The target was an XRE family transcriptional regulator from Enterobacterales, or possibly one domain of it.

Target sequence: MDGHTSPARFLAYLLTEHDISVTQLCDRCGLDSDIARAFLAGRLPVTQTLAEQLGTVFHTPGFWLTRQALWMRTESDADAPAGGDGTPPC

Its site was largely helical, with nonpolar side chains such as F10, L14, F63 and L70 among polar ones such as E17, H18, T66, R67 and R73. The N-terminus and a loop from H59 to P61 completed the surface. The binder was an 82-residue minibinder that met the site mainly with its first helix, the end of its second and the following loop.

Starting binder: SRAAREKTLRILFPSVVEMAADLIDEIMDEDEDDDEEIERYVRFLVSRWFSPETRELLDEMRPELVRRVRERRRERRAARRQ

Folding the sequences together gives this model.
Amino acid sequence: MDGHTSPARFLAYLLTEHDISVTQLCDRCGLDSDIARAFLAGRLPVTQTLAEQLGTVFHTPGFWLTRQALWMRTESDADAPAGGDGTPPC
Amino acid sequence: SRAAREKTLRILFPSVVEMAADLIDEIMDEDEDDDEEIERYVRFLVSRWFSPETRELLDEMRPELVRRVRERRRERRAARRQ
């Protein structure tokens, strides 16, 4: 059982904990606001460019790509919302 | 600032543990609990994931991180045997 939160949900949580708005994030790292909104909605994956942009804000240059890769493995492995492992996520 | 980086690390810490355990399980045998090897892999992964400024804070937290990764690997191994 893994408990990896999607990269989009994790970014939303991180922004909330740091009291950083989406606008502030975009201004600080040069991210297009439409791209930021699509990513936070879960419609875009972490790309090399996005990982670098987020890394400049949070000092995490390699974190986001690895998280994406592992989350993609879990999503592919589970094939569906995996409530069947017997471990509640929350 | 140091406070902001420390806050980020506290938020990320559970994810760092899970990600490290997953990746180390791919390269170490499941019954291999060599603390020195686990520490070497953790140090390598952290150096890839975080900037140099953050690595100073991670060095302070590394003993706890290694312990948590070892514990998490053992938990995952036990769950597989059930």

All structures and binding outcomes here came from computation, not measurement. In each round a script changed the best design so far, called the incumbent, and the variant was compared with it.

With S15A introduced into the binder's first helix, predicted affinity rose. The serine had rested on the target's F10 and hydrogen-bonded to R67. Alanine gave up that bond but lay against both F10 and F63. A methyl group probably suited these aromatic neighbours better than a hydroxyl, which is costly to strip of water, and it also favors a helix. The variant became the incumbent.

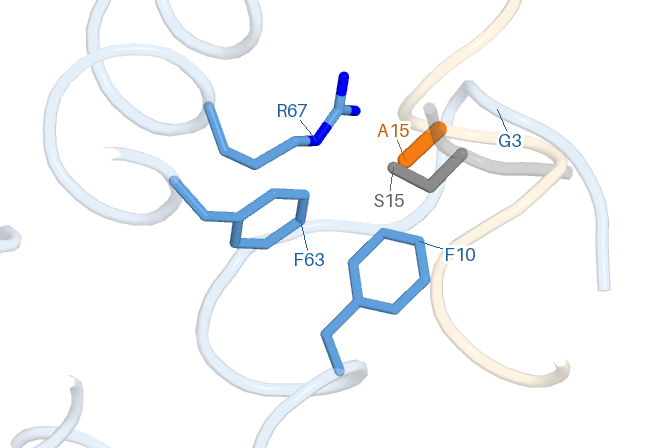
S15A beside the target's F10, F63 and R67, with the old side chain gray, the new one orange and target residues blue. Throughout, dashed lines are the polar contacts of just the one model drawn; the text goes by what most predictions agree on, which may be fewer bonds.

Swapping in M19F and R48V left a far weaker predicted binder, with no reliable placement on the target. M19, in the first helix, had fitted among the target's F63, T66, R67 and L70, while R48, in the second, had made a backbone hydrogen bond to G62. A rigid ring may not have fitted where flexible methionine did, and valine is a poor helix former, but the two effects could not be separated.

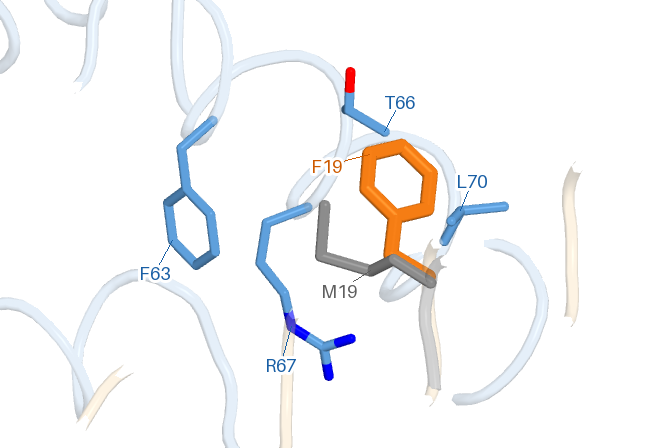
M19F laid onto the earlier design's pose, near the target's F63, T66, R67 and L70.

Predicted affinity following P14L and A15I turned out much lower, again without a trustworthy pose. In the binder's first helix, P14 had touched the target's M1 and D2, and A15 its F10 and F63. Isoleucine may have crowded those rings, or replacing proline may have reshaped the helix. Neither change was kept.

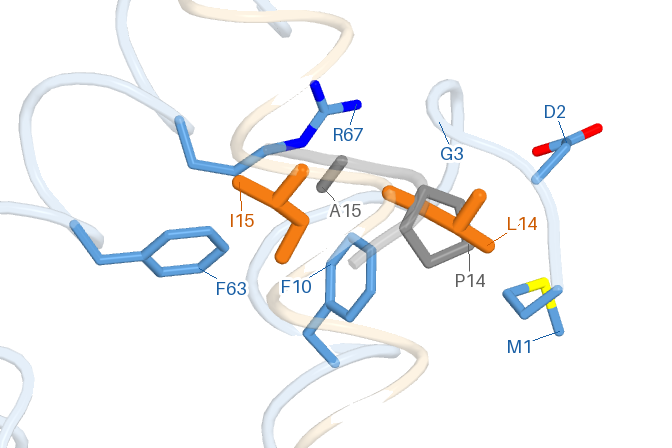
P14L and A15I laid onto the earlier design's pose, near the target's M1, D2, F10 and F63.

When R5M and R48Y were introduced into the incumbent, predicted binding improved. Methionine, early in the first helix, leaned on the target's H59 as arginine had. Tyrosine kept the backbone bond to the target's G62 and also packed against it, plausibly because glycine leaves the main chain open to a flat ring. The binder's S51 gained a further hydrogen bond to H59. Neither change could be credited alone, and both passed into the new incumbent.

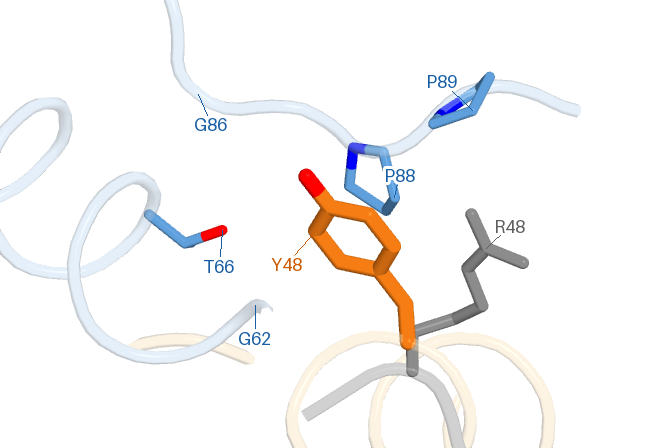
R48Y beside the target's G62 and T66.

Computed affinity following A4E and W49M, with the incumbent as reference, decreased. Near the start of the binder, position 4 only grazed the target's H18 with either residue. At the end of the second helix, methionine preserved the backbone bonds to the target's G62 and F63 but lost tryptophan's packing and hydrogen bond with T66. That loss may have contributed, although the pairing left it uncertain.

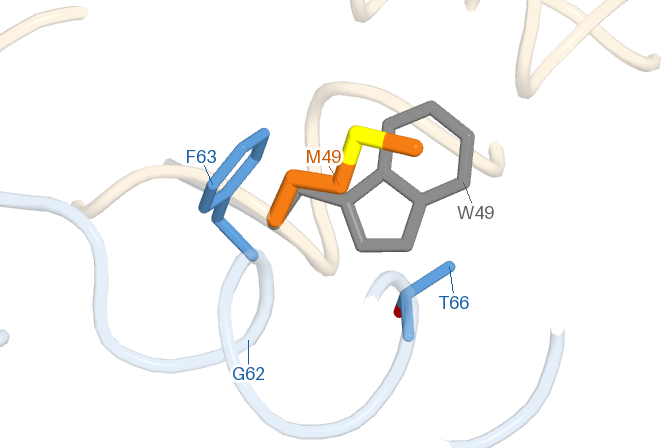
W49M beside the target's G62, F63 and T66.

With A4E and I27E, the binder was expected to bind less avidly. This time E4 formed a salt bridge with the target's R28, while the binder's K7 lost its packing on E17. Position 27, in the first helix, had no lasting target contact before or after, so any cost there was presumably indirect.

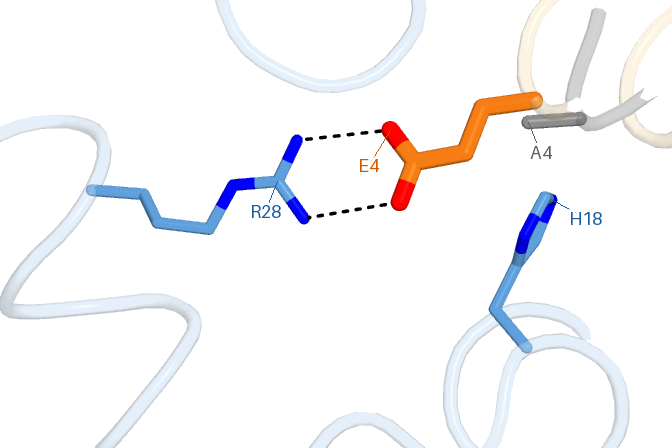
A4E with the target's H18 and R28.

With K7A and L45Q introduced, predicted affinity fell. The lysine, in the first helix, had lain along the target's E17 and H18 and hydrogen-bonded to the backbone of E17, whereas alanine scarcely reached H18. Position 45, in the second helix, stayed clear of the target. The lost lysine contacts offered the more visible explanation, though glutamine might also have unsettled the binder's fold.

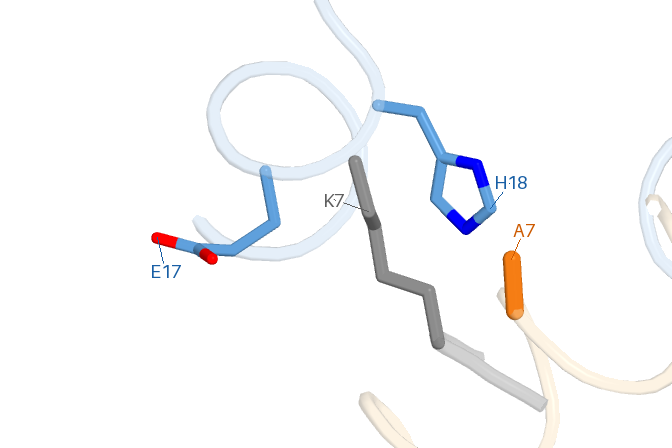
K7A beside the target's E17 and H18.

Swapping in L12F and Y41W gave a weaker predicted binder. In the first helix, leucine had packed on the target's F10 and F63, and phenylalanine reached L14, F58 and T60 as well. Yet the binder's K7 lost its packing on E17 and H18, so the larger ring may have nudged the helix. Position 41, in the second helix, had no steady target contact, but an indirect effect could not be excluded.

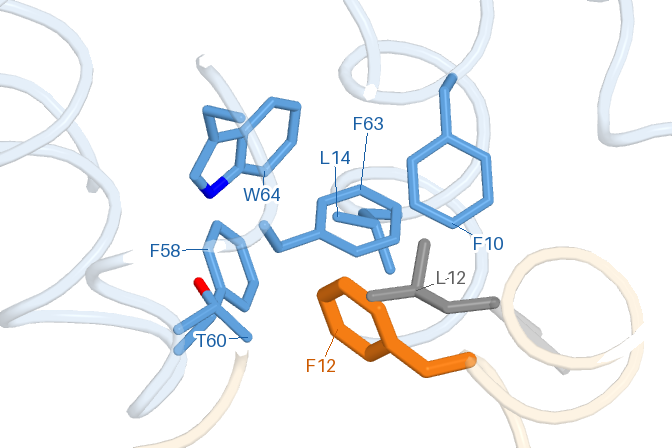
L12F among the target's F10, L14, F58, T60 and F63.

Predicted affinity following A4E alone turned out lower. The salt bridge to the target's R28 appeared again, while the binder's K7 lost packing on E17 and its E18 lost packing on the target's H4. An exposed ion pair often gains little over contact with water, and this one apparently did not repay its costs. A4E could therefore have accounted for some or all of the decline in both earlier pairs containing it.

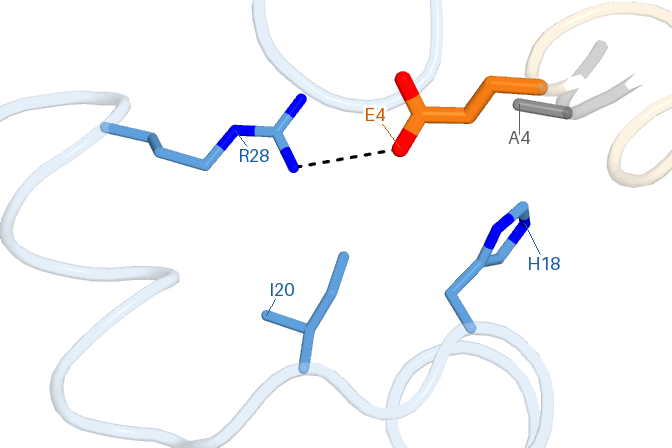
A4E with the target's H18, I20 and R28.

When K7A alone was introduced into the incumbent, modelled binding weakened. The hydrogen bond to the backbone of the target's E17 vanished, along with the packing on E17 and H18, so L45Q was not needed for a decline. Lysine seemed to offer two things here, a long hydrocarbon stem for packing and an amino group for bonding.

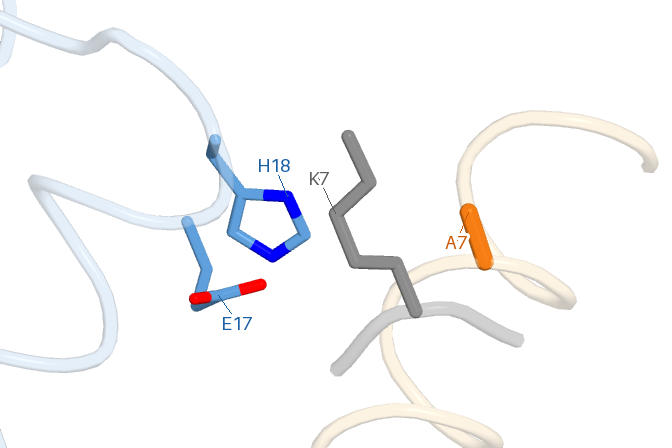
K7A next to the target's E17 and H18.

Predicted affinity following L12E dropped sharply from that of the incumbent. Glutamate abandoned leucine's contacts with the target's F10 and F63 and only brushed L14, F58 and T60. The binder shifted on the target, and its K7 lost hold of E17 and H18. Burying a carboxylate among nonpolar rings is expensive, and the shift probably reflected that penalty.

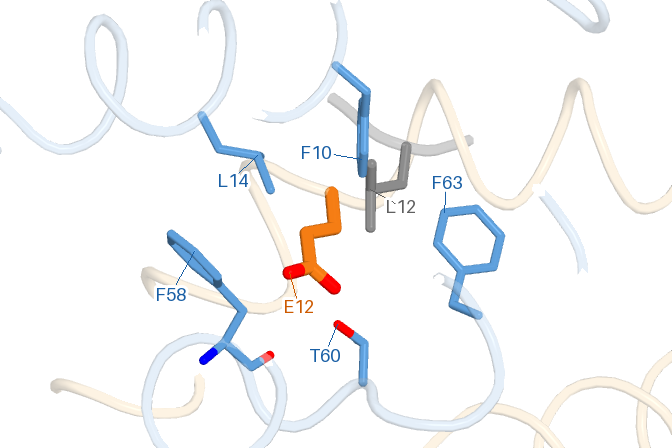
L12E near the target's F10, L14, F58, T60 and F63.

With L45M and Y48F, both in the second helix, the binder was predicted to bind less avidly. Position 45 still made no steady target contact, and phenylalanine kept both the backbone bond and the packing at the target's G62. Peripheral contacts with the target's H4 and P61 disappeared, but the contacts did not explain which change mattered.

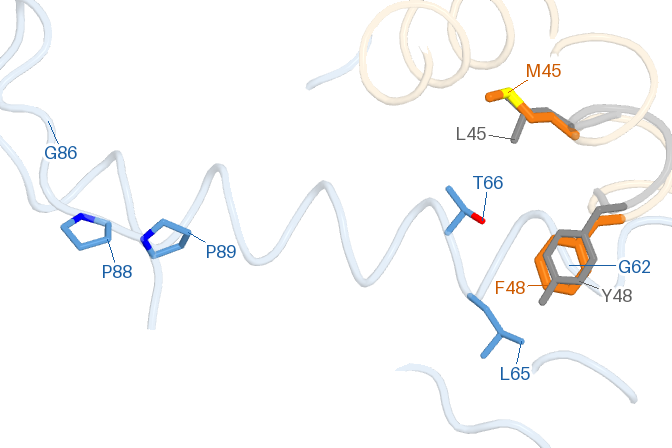
L45M and Y48F near the target's G62, L65 and T66.

With A15G and W49H introduced, computed affinity fell. Glycine, lacking a side chain, gave up alanine's packing on the target's G3, F10 and F63. Histidine retained the packing and hydrogen bond at T66 but lost the backbone bond to F63, and the binder's neighbouring Y48 came away from G62. Either smaller residue could have loosened the fit.

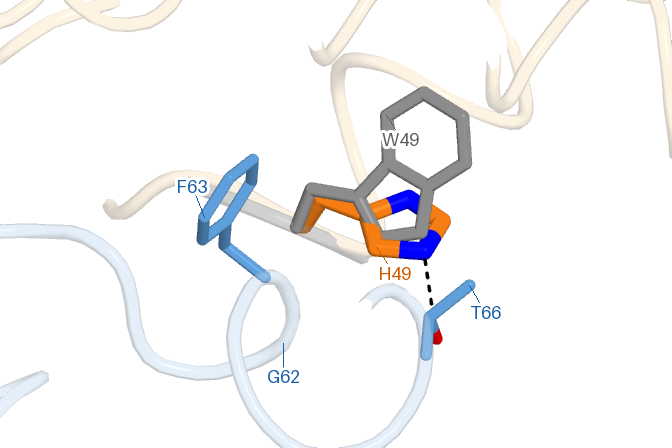
W49H beside the target's G62, F63 and T66.

Swapping in F50S left a much weaker predicted binder. In the loop after the second helix, phenylalanine had rested on the target's T60, whereas serine hardly met H59, T60 or P61. The binder's Y48 also lost its backbone bond to G62. The size of the loss suggested that the ring both covered target surface and braced the binder's loop.

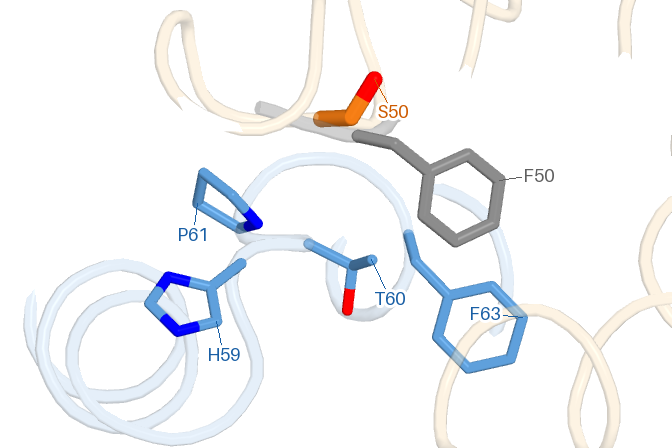
F50S near the target's H59, T60, P61 and F63.

Predicted affinity following T8V turned out far lower. In the first helix, threonine had packed on the target's L14 and hydrogen-bonded to H18. Valine, nearly the same shape but with a methyl in place of the hydroxyl, touched H18 and F58 and could form no such bond. The polar partner for this histidine was probably what mattered.

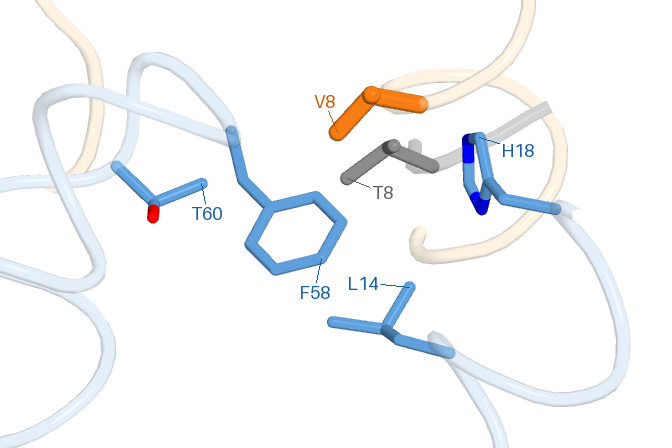
T8V among the target's L14, H18, F58 and T60.

When A4E and A15S were introduced into the incumbent, predicted binding was greatly weakened. E4 paired with the target's R28, and serine regained its bond to R67 while touching F10 and F63, though not G3. The decline exceeded that from A4E alone, in keeping with the earlier preference for alanine at position 15. Added polar bonds had again failed to guarantee a gain.

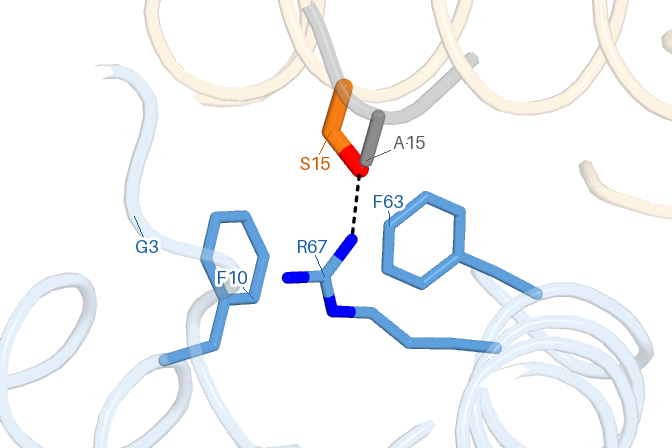
A15S beside the target's G3, F10, F63 and R67.

Modelled affinity following K7G, with the incumbent as reference, decreased. Like alanine, glycine surrendered the bond to the target's E17 and the packing on E17 and H18. The agreement between the two suggested that lysine's reach was the missing feature.

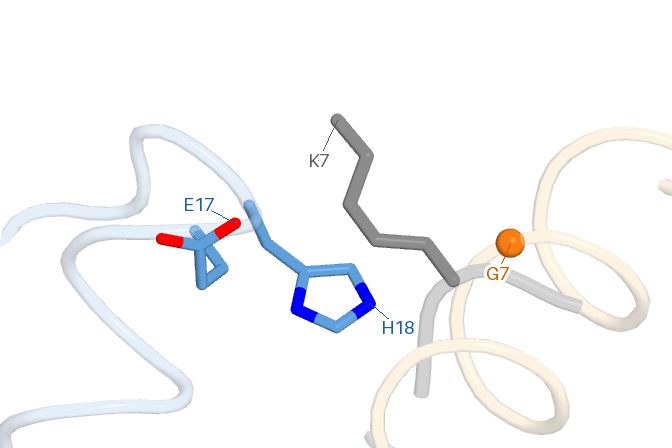
K7G beside the target's E17 and H18.

With W49Q, the binder was expected to bind less avidly. Glutamine, like methionine, kept the backbone bonds and packing at the target's G62 and F63 but lost both interactions with T66. Made alone, this change showed that the side chain counted, probably because the broad indole supplied surface and a hydrogen bond donor together.

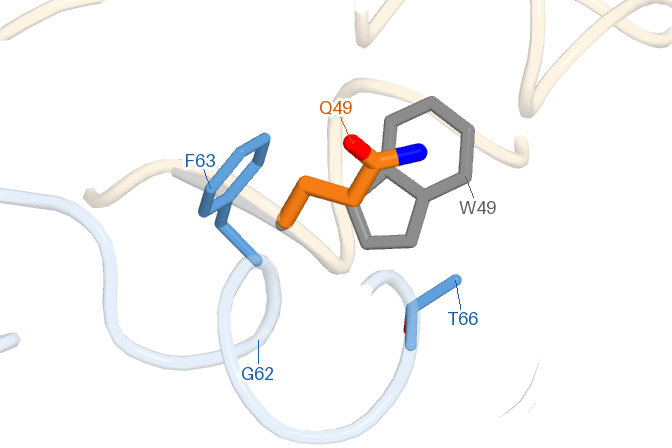
W49Q next to the target's G62, F63 and T66.

With I11V introduced, predicted affinity held about steady. Valine, one carbon shorter, still reached the target's Y13, L14 and E17 from the first helix, so the extra carbon seemed dispensable. With no clear gain, the incumbent stood.

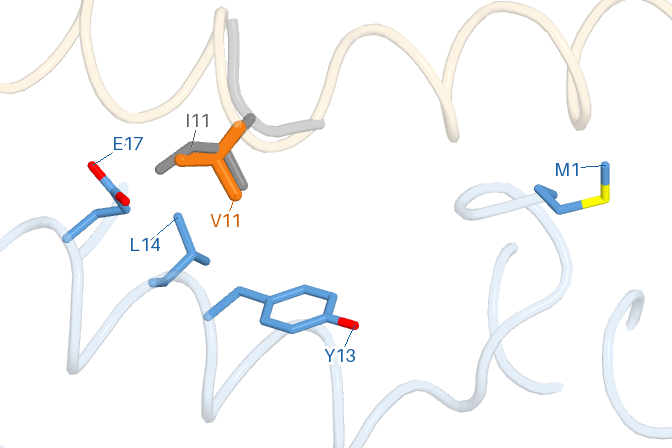
I11V beside the target's Y13, L14 and E17.

The best design overall carried R5M, S15A and R48Y. It had a confidently modelled interface and was predicted to bind far better than the start.

Final binder: SRAAMEKTLRILFPAVVEMAADLIDEIMDEDEDDDEEIERYVRFLVSYWFSPETRELLDEMRPELVRRVRERRRERRAARRQ

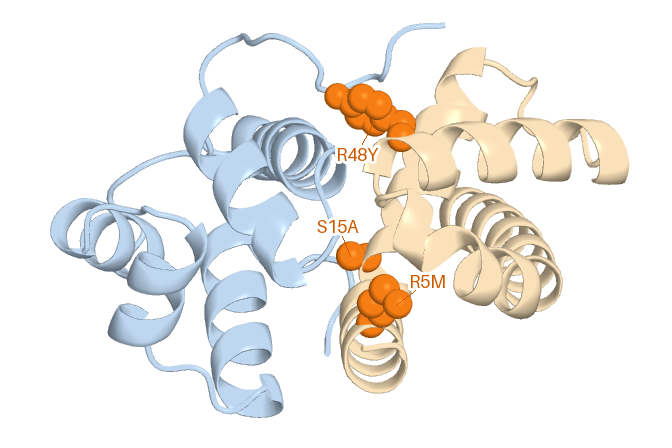
The whole final complex, with the target pale blue, the binder pale orange and the side chains that differ from the start as orange spheres.

Along the binder's first helix, the predictions favored a small nonpolar alanine at 15 and leucine at 12 against the target's F10 and F63, with isoleucine or valine at 11. The target's E17 and H18 called for the long lysine at 7 and threonine's hydroxyl at 8. The binder's M19 lay across the target's F63, T66, R67 and L70, but was never varied alone.

Around the target's H59 to T66, the predictions favored backbone hydrogen bonds supported by aromatic binder residues, tryptophan at 49 and phenylalanine at 50. Tyrosine at 48 and methionine at 5 were supported only as a pair. The predictions argued against glutamate at binder positions 4 and 12, serine at 15, valine at 8, and trimming the side chains at 7, 49 or 50.